Engineer: The target is an archaeal NYN domain-containing protein, and the site mixes hydrophobic side chains with acidic and basic ones. A binder has to cover the nonpolar surface without stranding those charges away from water.

The target sequence is: MNTMENTERVMIFIDGSNNYHILKNMINNSRKLSDFNYRKFINYITGNRRLVKVCYYNCSLDSNLNKQKYKNQQRFFEKLKRIPGFRVVLCRMQKVKIHGQTIYQVKEDDIHLAVDLIKYAYKDAYDTAVLVSSDGDFVPAILAAREAGKRIENIGYETKFSYHLQQKSDRFIKLKKQEILQLFN

The starting minibinder, 64 residues long, is: QTREEDNVEQRRVVREAMGRVQRAAGSEDAVEVEERAAREIASAFREIKERRAAAGDSDSDFQQ

Predicted structure:
């Protein structure tokens, strides 16, 4: 039974900033991160299963703080949006005031990911969710999705992974640097 | 609160919110109920994230 109706439905949730920083540290300038091929990456993760959607979560930089970094980031996001089935979800950074001064920006892209993971599970949008993140704070979200009857896979890296996500996921995949290098153009 | 206690609390909020969504399925109010549930879940996760950030335990990164 290899029809689309019988194929496991996969949705991929990518913690964009977490993934970017892990890749950056792993590659350590030996390659341009802009050459990392996210299309190859999602095909590698999906395998022969039915890919329903990829959701990539990040926050836009403040263009007033550094115009060039903002432009570079927007160009990167536009490249991602050209990948079929690849949805880029952006949040705004929130300012936090302490003692009357603005000294901290709070990102809520991870909260948006967690909410979507749970919401799509309860709406029966996927059979398996693949979480690309090494942030153990996602444990309660994946447990909630599993309580809804969904299978959870977690992608981590040999240089950085969450033991708690490994323990609570139905499947854990630890990617080696050698595998990742094959996903660069 | 411990990480285990936080996890239990968050799952309780999710169960209650999504229970309301399931009961409202097919009604004219279904979209509004879903949006409210999403906000309630987000609020529960935000509260724990903010508490951990105040304690110096944040893992958020805002730079690409």
């Amino acid at each position: 039974m290899n029809t689309m109706e019988n194929t496991e439905r996969v949705m991929i949730f990518i913690d964009g900033s977490n993934n970017y920083h892990i890749l950056k540290n792993m590659i350590n300038n030996s390659r341009k991160l802009s050459d990392f091929n996210y299309r190859k990456f999602i095909n590698y993760i999906t395998g022969n299963r039915r890919l329903v959607k990829v959701c990539y979560y990040n926050c836009s930089l403040d263009s007033n703080l550094n115009k060039q970094k903002y432009k570079n980031q927007q160009r990167f996001f536009e490249k991602l949006k050209r990948i079929p089935g690849f949805r880029v979800v952006l949040c705004r950074m929130q300012k936090v005031k302490i003692h009357g001064q603005t000294i901290y920006q709070v990102k809520e892209d991870d909260i948006h990911l967690a909410v979507d993971l749970i919401k799509y599970a309860y709406k029966d949008a996927y059979d398996t969710a693949v979480l690309v993140s090494s942030d153990g704070d996602f444990v309660p979200a994946i447990l909630a999705a599993r309580e809804a009857g969904k299978r959870i896979e977690n992608i981590g890296y040999e240089t950085k992974f969450s033991y708690h996500l490994q323990q609570k996921s139905d499947r854990f995949i630890k990617l080696k640097k050698q595998e990742i290098l094959q996903l660069f153009n | 609160q411990t990480r285990e206690e936080d996890n239990v609390e968050q799952r309780r909020v999710v169960r209650e919110a999504m229970g309301r969504v399931q009961r409202a399925a097919g009604s004219e109010d279904a979209v509004e109920v879903e949006e409210r549930a999403a906000r309630e879940i987000a609020s529960a996760f935000r509260e724990i994230k903010e508490r951990r950030a105040a304690a110096g335990d944040s893992d958020s990164d805002f730079q690409q």

Analyst: All structures and binding outcomes here are computed, not measured. Each variant is built on the best design so far, the incumbent, and compared with it.

Engineer: Binder I41 rests against target V115 and I118, and binder R52 pairs with target D137. Would I to Y at position 41 with R to L at position 52, both in the second helix, be expected to raise or lower binding?

Analyst: Lower it, most likely, and by a lot. The binder cannot be placed reliably, so its new contacts are unknown. Crowding by tyrosine and the loss of a charge pair could both contribute.

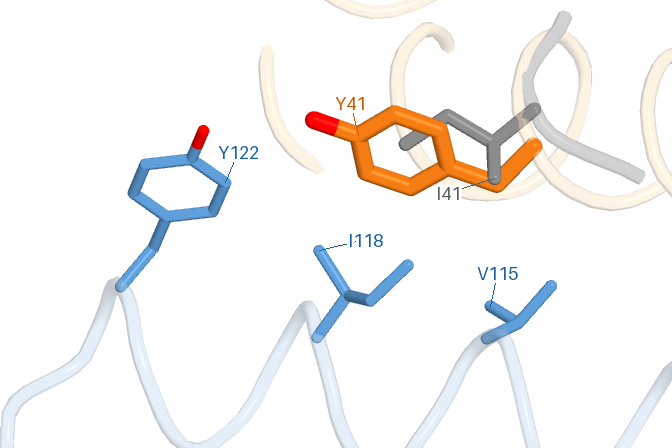
I to Y at position 41, with the old side chain gray, the new one orange, and target V115, I118 and Y122 blue. Here and below, any dashes link polar atoms that lie close in one sampled model; the text counts only contacts that most of the models share.

Engineer: Binder Q63, in the tail, grazes target K107. Does Q to M at position 63 weaken the interaction?

Analyst: No, the predicted interaction is essentially unaffected. Methionine finds no lasting partner, and there is probably little to lose here.

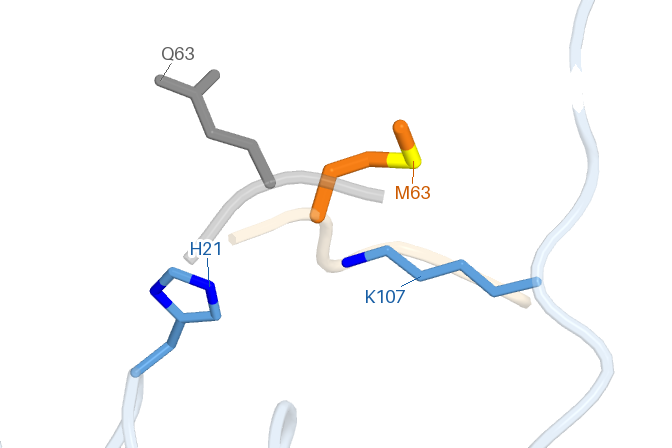
Q to M at position 63, with target H21 and K107.

Engineer: Binder K49 forms a salt bridge with target D110 and a hydrogen bond to the target K107 backbone. Binder D59 lies near the like charges of target D135 and D137. Assume K to F at position 49 and D to Y at position 59. Is binding predicted to drop?

Analyst: Yes, predicted to drop sharply. The binder shifts, with F49 against target K107, D110, I111 and D137, and binder Y59 also against D137. Rings seem poor partners for this charged patch, though neither change is isolated.

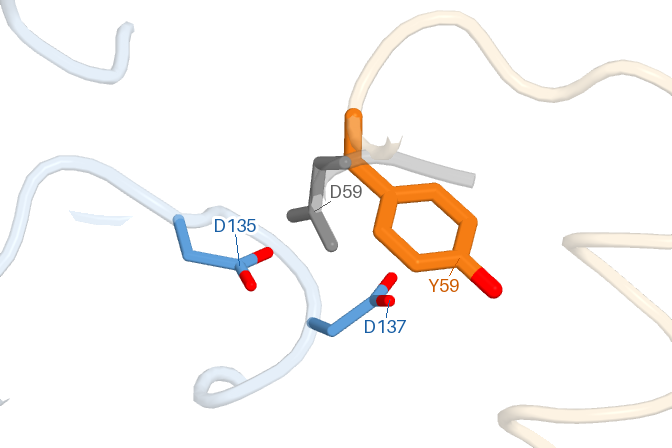
D to Y at position 59, with target D135 and D137.

Engineer: Binder E34, in the second helix, pairs with target K123. Would E to P at position 34 raise or lower predicted binding?

Analyst: Lower it greatly, most likely. Proline holds no steady contact, and besides removing the salt bridge, it may distort the helix because it lacks a backbone hydrogen bond donor.

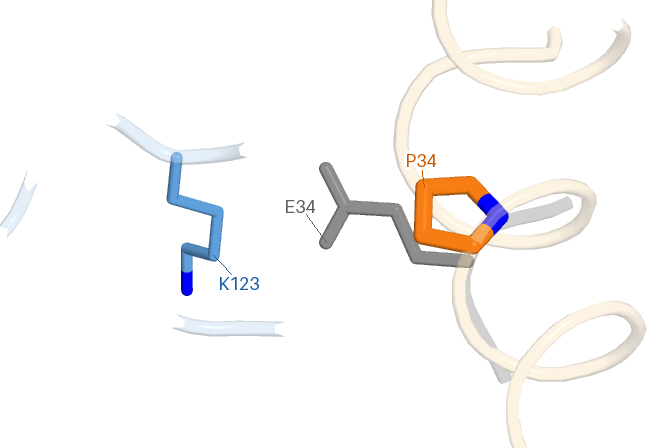
E to P at position 34, with target K123.

Engineer: Back to binder Q63 and its glancing contact with target K107. Does Q to L at position 63 weaken the interaction?

Analyst: No, modelled binding is about the same. Leucine only brushes target K160, probably burying too little surface to matter.

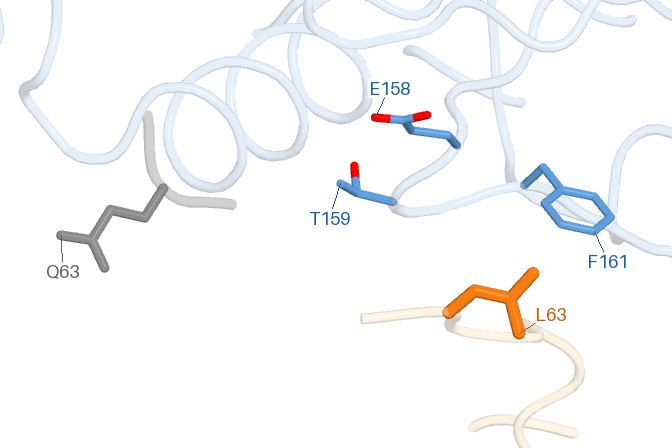
Q to L at position 63, with target E158, T159 and F161.

Engineer: Assume R to Y at position 52, replacing an arginine that bridges to target D137. Is binding predicted to drop?

Analyst: Yes, predicted to drop. Tyrosine has no stable contact, although binder Q22 now meets target Y122. The lost charge pair is the likely cost.

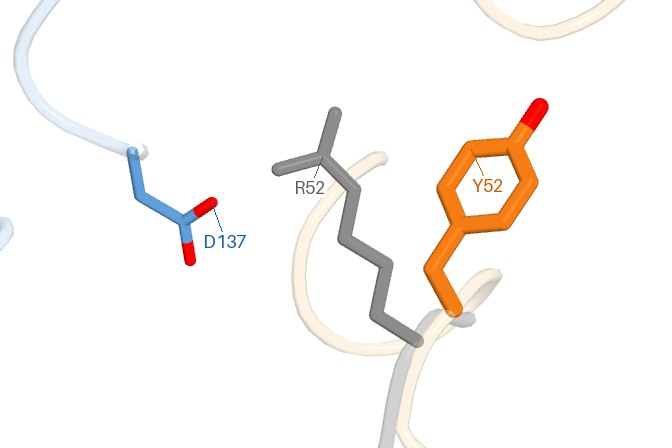
R to Y at position 52, with target D137.

Engineer: Binder E34 pairs with target K123, while binder D59 sits near target D135 and D137. Which way would E to S at position 34 with D to F at position 59 be expected to move binding?

Analyst: Down, most likely. Neither new residue engages the target. Any relief of repulsion at position 59 apparently fails to offset the missing salt bridge, but the effects cannot be separated.

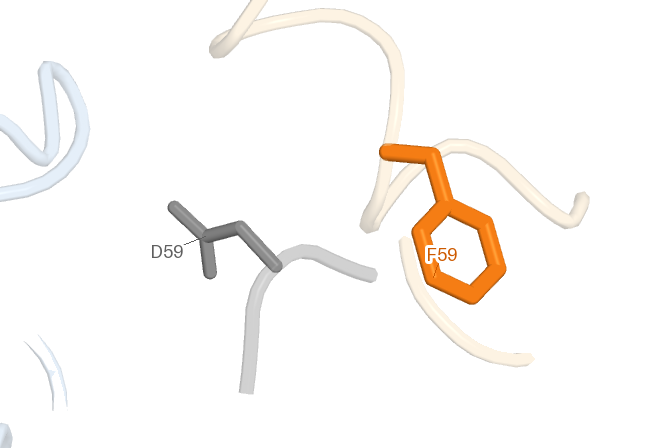
D to F at position 59, with no target residue near enough to draw.

Engineer: Binder D61, in the tail, has no regular partner. Does D to Q at position 61 weaken the interaction?

Analyst: No, it is predicted to be essentially unaffected. Glutamine is just as unengaged. Binder N7 and R11 gain contacts with target L143 and A144 respectively, without evident benefit.

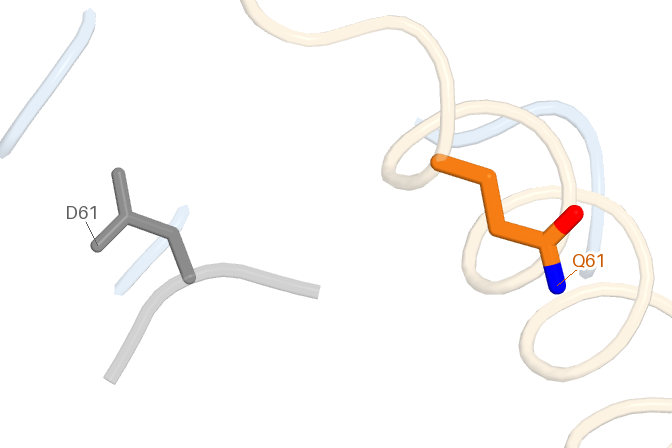
D to Q at position 61, with no target residue in drawing range.

Engineer: Binder R3, early in the first helix, forms a salt bridge with target D137. Given R to V at position 3, is binding predicted to drop?

Analyst: Yes, predicted to drop. Valine keeps no hold on the target and the binder moves, separating its I41 from target I118 and its F45 from target I111. The arginine may help position the binder as a whole.

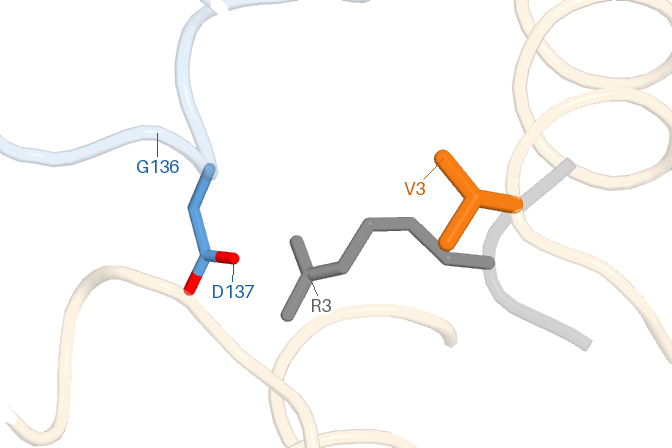
R to V at position 3, with target G136 and D137.

Engineer: Binder R11, in the first helix, lies against target L143 and pairs with target E147. Would R to G at position 11 be expected to raise or lower binding?

Analyst: Raise it, most likely, and this variant becomes the incumbent. Glycine hardly reaches E147, but the binder resettles. Its R3 hydrogen bonds to target H164, its N7 moves from target P140 to L143, and its R15 leans on E147. Binder R3 loses its bridge to target D137, and binder K49 its bond to target K107. Removing a long side chain may allow a better overall fit.

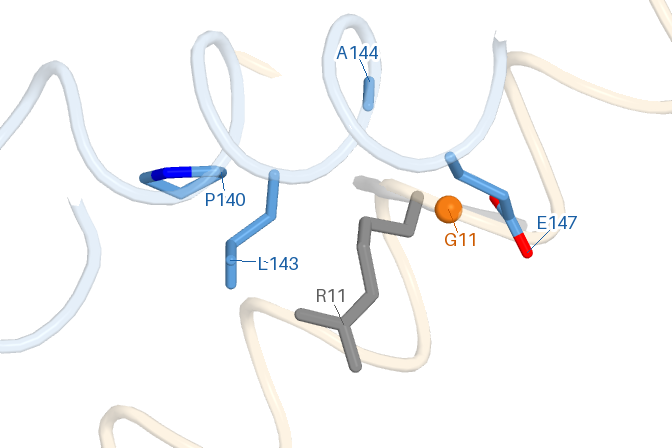
R to G at position 11, with target P140, L143, A144 and E147.

Engineer: Binder A38, in the second helix, just reaches target V115, and binder D61 now skims target F161, S162, Y163 and H164. Does A to L at position 38 with D to L at position 61 weaken the interaction?

Analyst: No, the predicted interaction tightens, and both changes join G11 in the incumbent. Binder L38 settles against target V115 and K119, while binder L61 has no lasting partner. In the tail, D59 hydrogen bonds to the target G136 backbone, S60 to target D135, and F62 meets target H21. Binder R3 loses its hydrogen bond to target H164, and binder I48 leaves target P140. L38 plausibly fills a gap, but the rearranged tail could matter too.

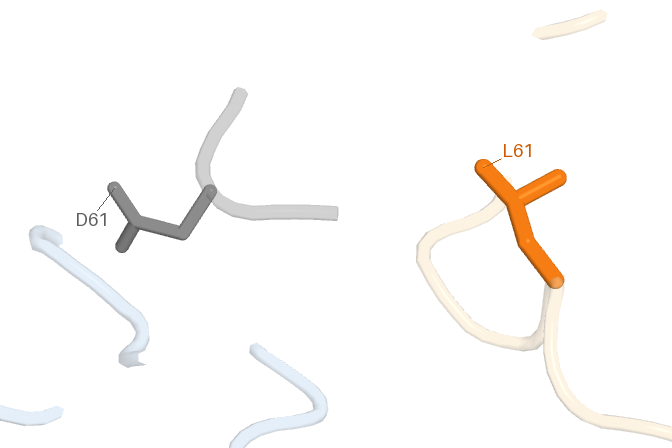
D to L at position 61, with no target residue close enough to show.

Engineer: In this incumbent, R3 again pairs with target D137 and rests on target H164. Binder F45, in the second helix, sits among target A114, I118, P140 and A141. Assume R to G at position 3 and F to V at position 45. Is binding predicted to drop?

Analyst: Yes, predicted to drop steeply. Glycine is unengaged, and valine touches only target I111 and A114. The binder shifts, gaining bridges from K49 to target D135 and D137 but losing the tail's hydrogen bonds. Valine probably underfills the hydrophobic patch, though the missing arginine may share the blame.

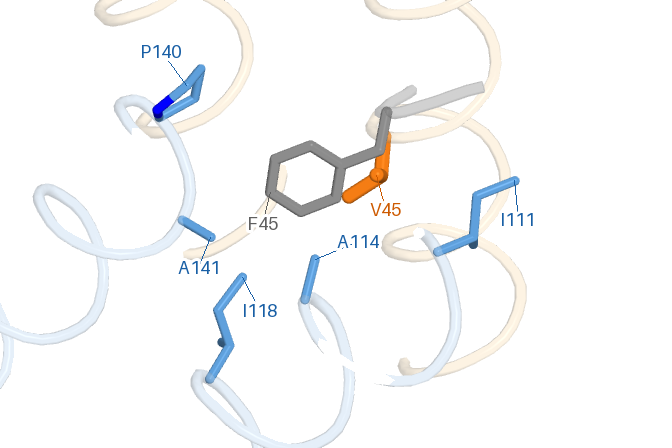
F to V at position 45, with target I111, A114, I118, P140 and A141.

Engineer: Binder M18, in the first helix, lies on target Y122. Would M to F at position 18 raise or lower predicted binding?

Analyst: Neither; it would likely leave binding unchanged, so the incumbent stays. Phenylalanine covers the same tyrosine, suggesting that either nonpolar side chain serves. Binder F45 trades target I118, P140 and A141 for D137 and F138, with no apparent net effect.

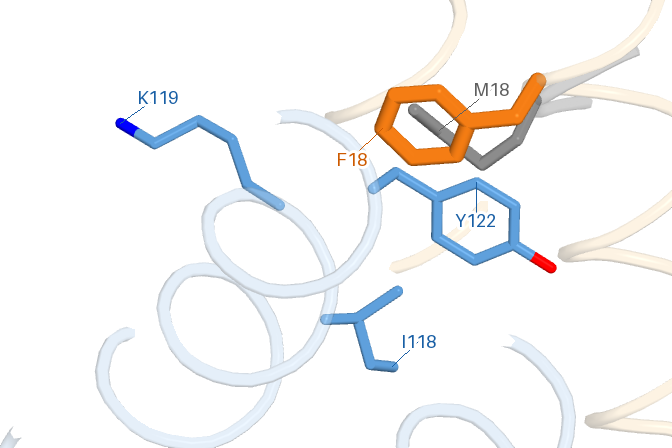
M to F at position 18, with target I118, K119 and Y122.

Engineer: Binder E28, in the loop between the helices, has no consistent target contact. Does E to S at position 28 weaken the interaction?

Analyst: No, the modelled interaction is essentially unaffected. Serine finds no partner either, presumably because this position lies outside the interface.

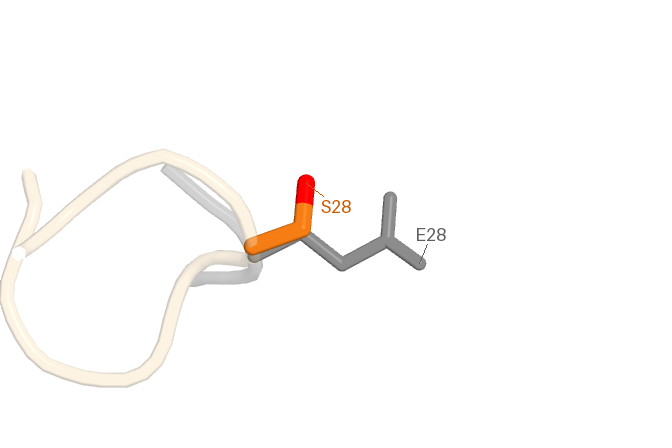
E to S at position 28, with no target residue near enough to appear.

Engineer: Binder R3 contacts target D137 and H164, and the binder's last residue, Q64, grazes target Y20, H21, L61 and K107. With R to P at position 3 and Q to Y at position 64, is binding predicted to drop?

Analyst: Yes, predicted to drop. Neither replacement stays in contact, and binder S60 loses its bond to target D135. Losing the arginine is a plausible cause, as with valine there, but the tyrosine's effect is not isolated.

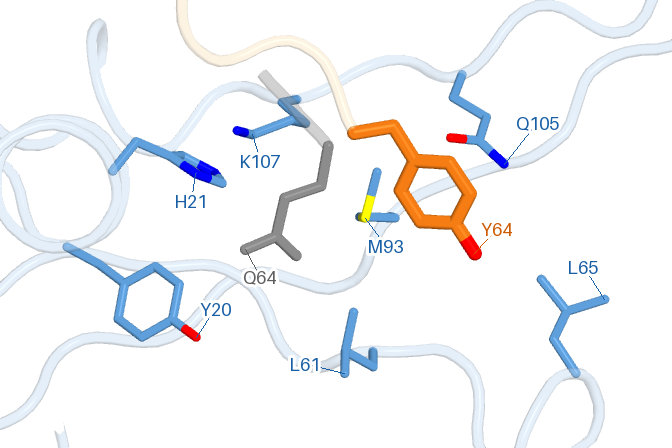
Q to Y at position 64, with target Y20, H21, L61 and K107 among the residues drawn.

Engineer: Binder R3 has those same partners, and binder R46, in the second helix, pairs with target E108 and lies along target I111. Would R to N at position 3 with R to D at position 46 be expected to raise or lower binding?

Analyst: Lower it, most likely. Asparagine holds nothing, and aspartate keeps only I111. Binder S60 and F62 also let go of target D135 and H21 respectively. The lost salt bridges and a new acid near target E108 could each contribute.

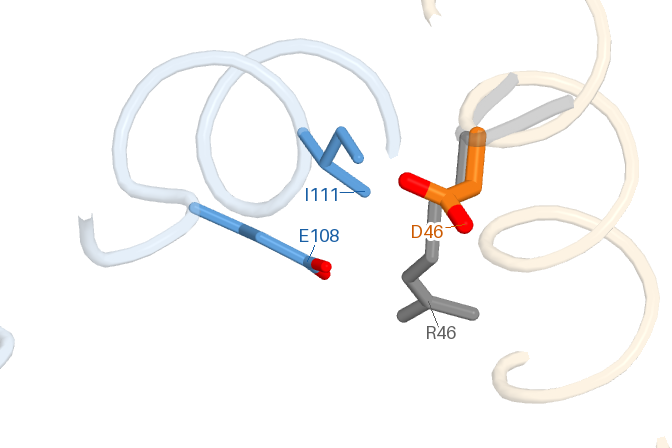
R to D at position 46, with target E108 and I111.

Engineer: Which design is best overall?

Analyst: The one carrying R to G at position 11, A to L at position 38 and D to L at position 61. It is predicted to bind far better than the start, with a confidently modelled interface.

Its sequence is: QTREEDNVEQGRVVREAMGRVQRAAGSEDAVEVEERALREIASAFREIKERRAAAGDSDSLFQQ

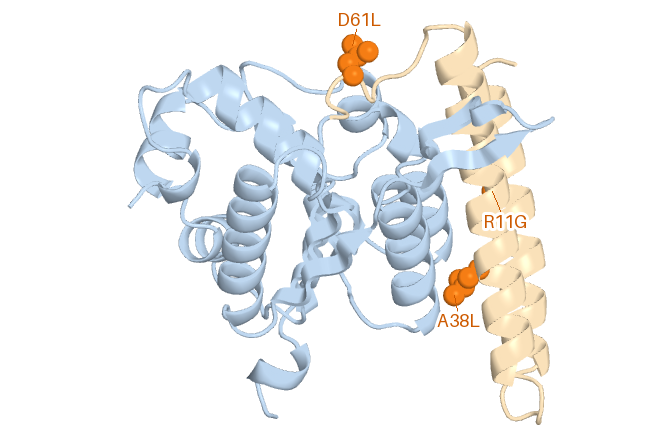
The whole final complex, with the target pale blue, the binder pale orange and the side chains that differ from the start as orange spheres.

Engineer: What does this target want from a binder?

Analyst: The predictions favor a nonpolar centre, with binder V14, M18, L38, I41 and F45 covering the surface around target V115, I118, Y122 and P140. Around it they favor complementary charges: binder R3 and R52 for target D137, R46 for target E108, K49 for target D110, R15 for target E147 and E34 for target K123. Glycine is preferred over arginine at position 11, so a salt bridge is not always worth keeping. Leucines at 38 and 61 are favored as a pair, while positions 28 and 63 seem to matter little.

The predictions argue against replacing the arginines at 3 and 52 or putting proline at 34. From combined changes, and so less certainly, they also disfavor tyrosine at 41, a smaller side chain at 45, an acid at 46 and rings at 49 and 59.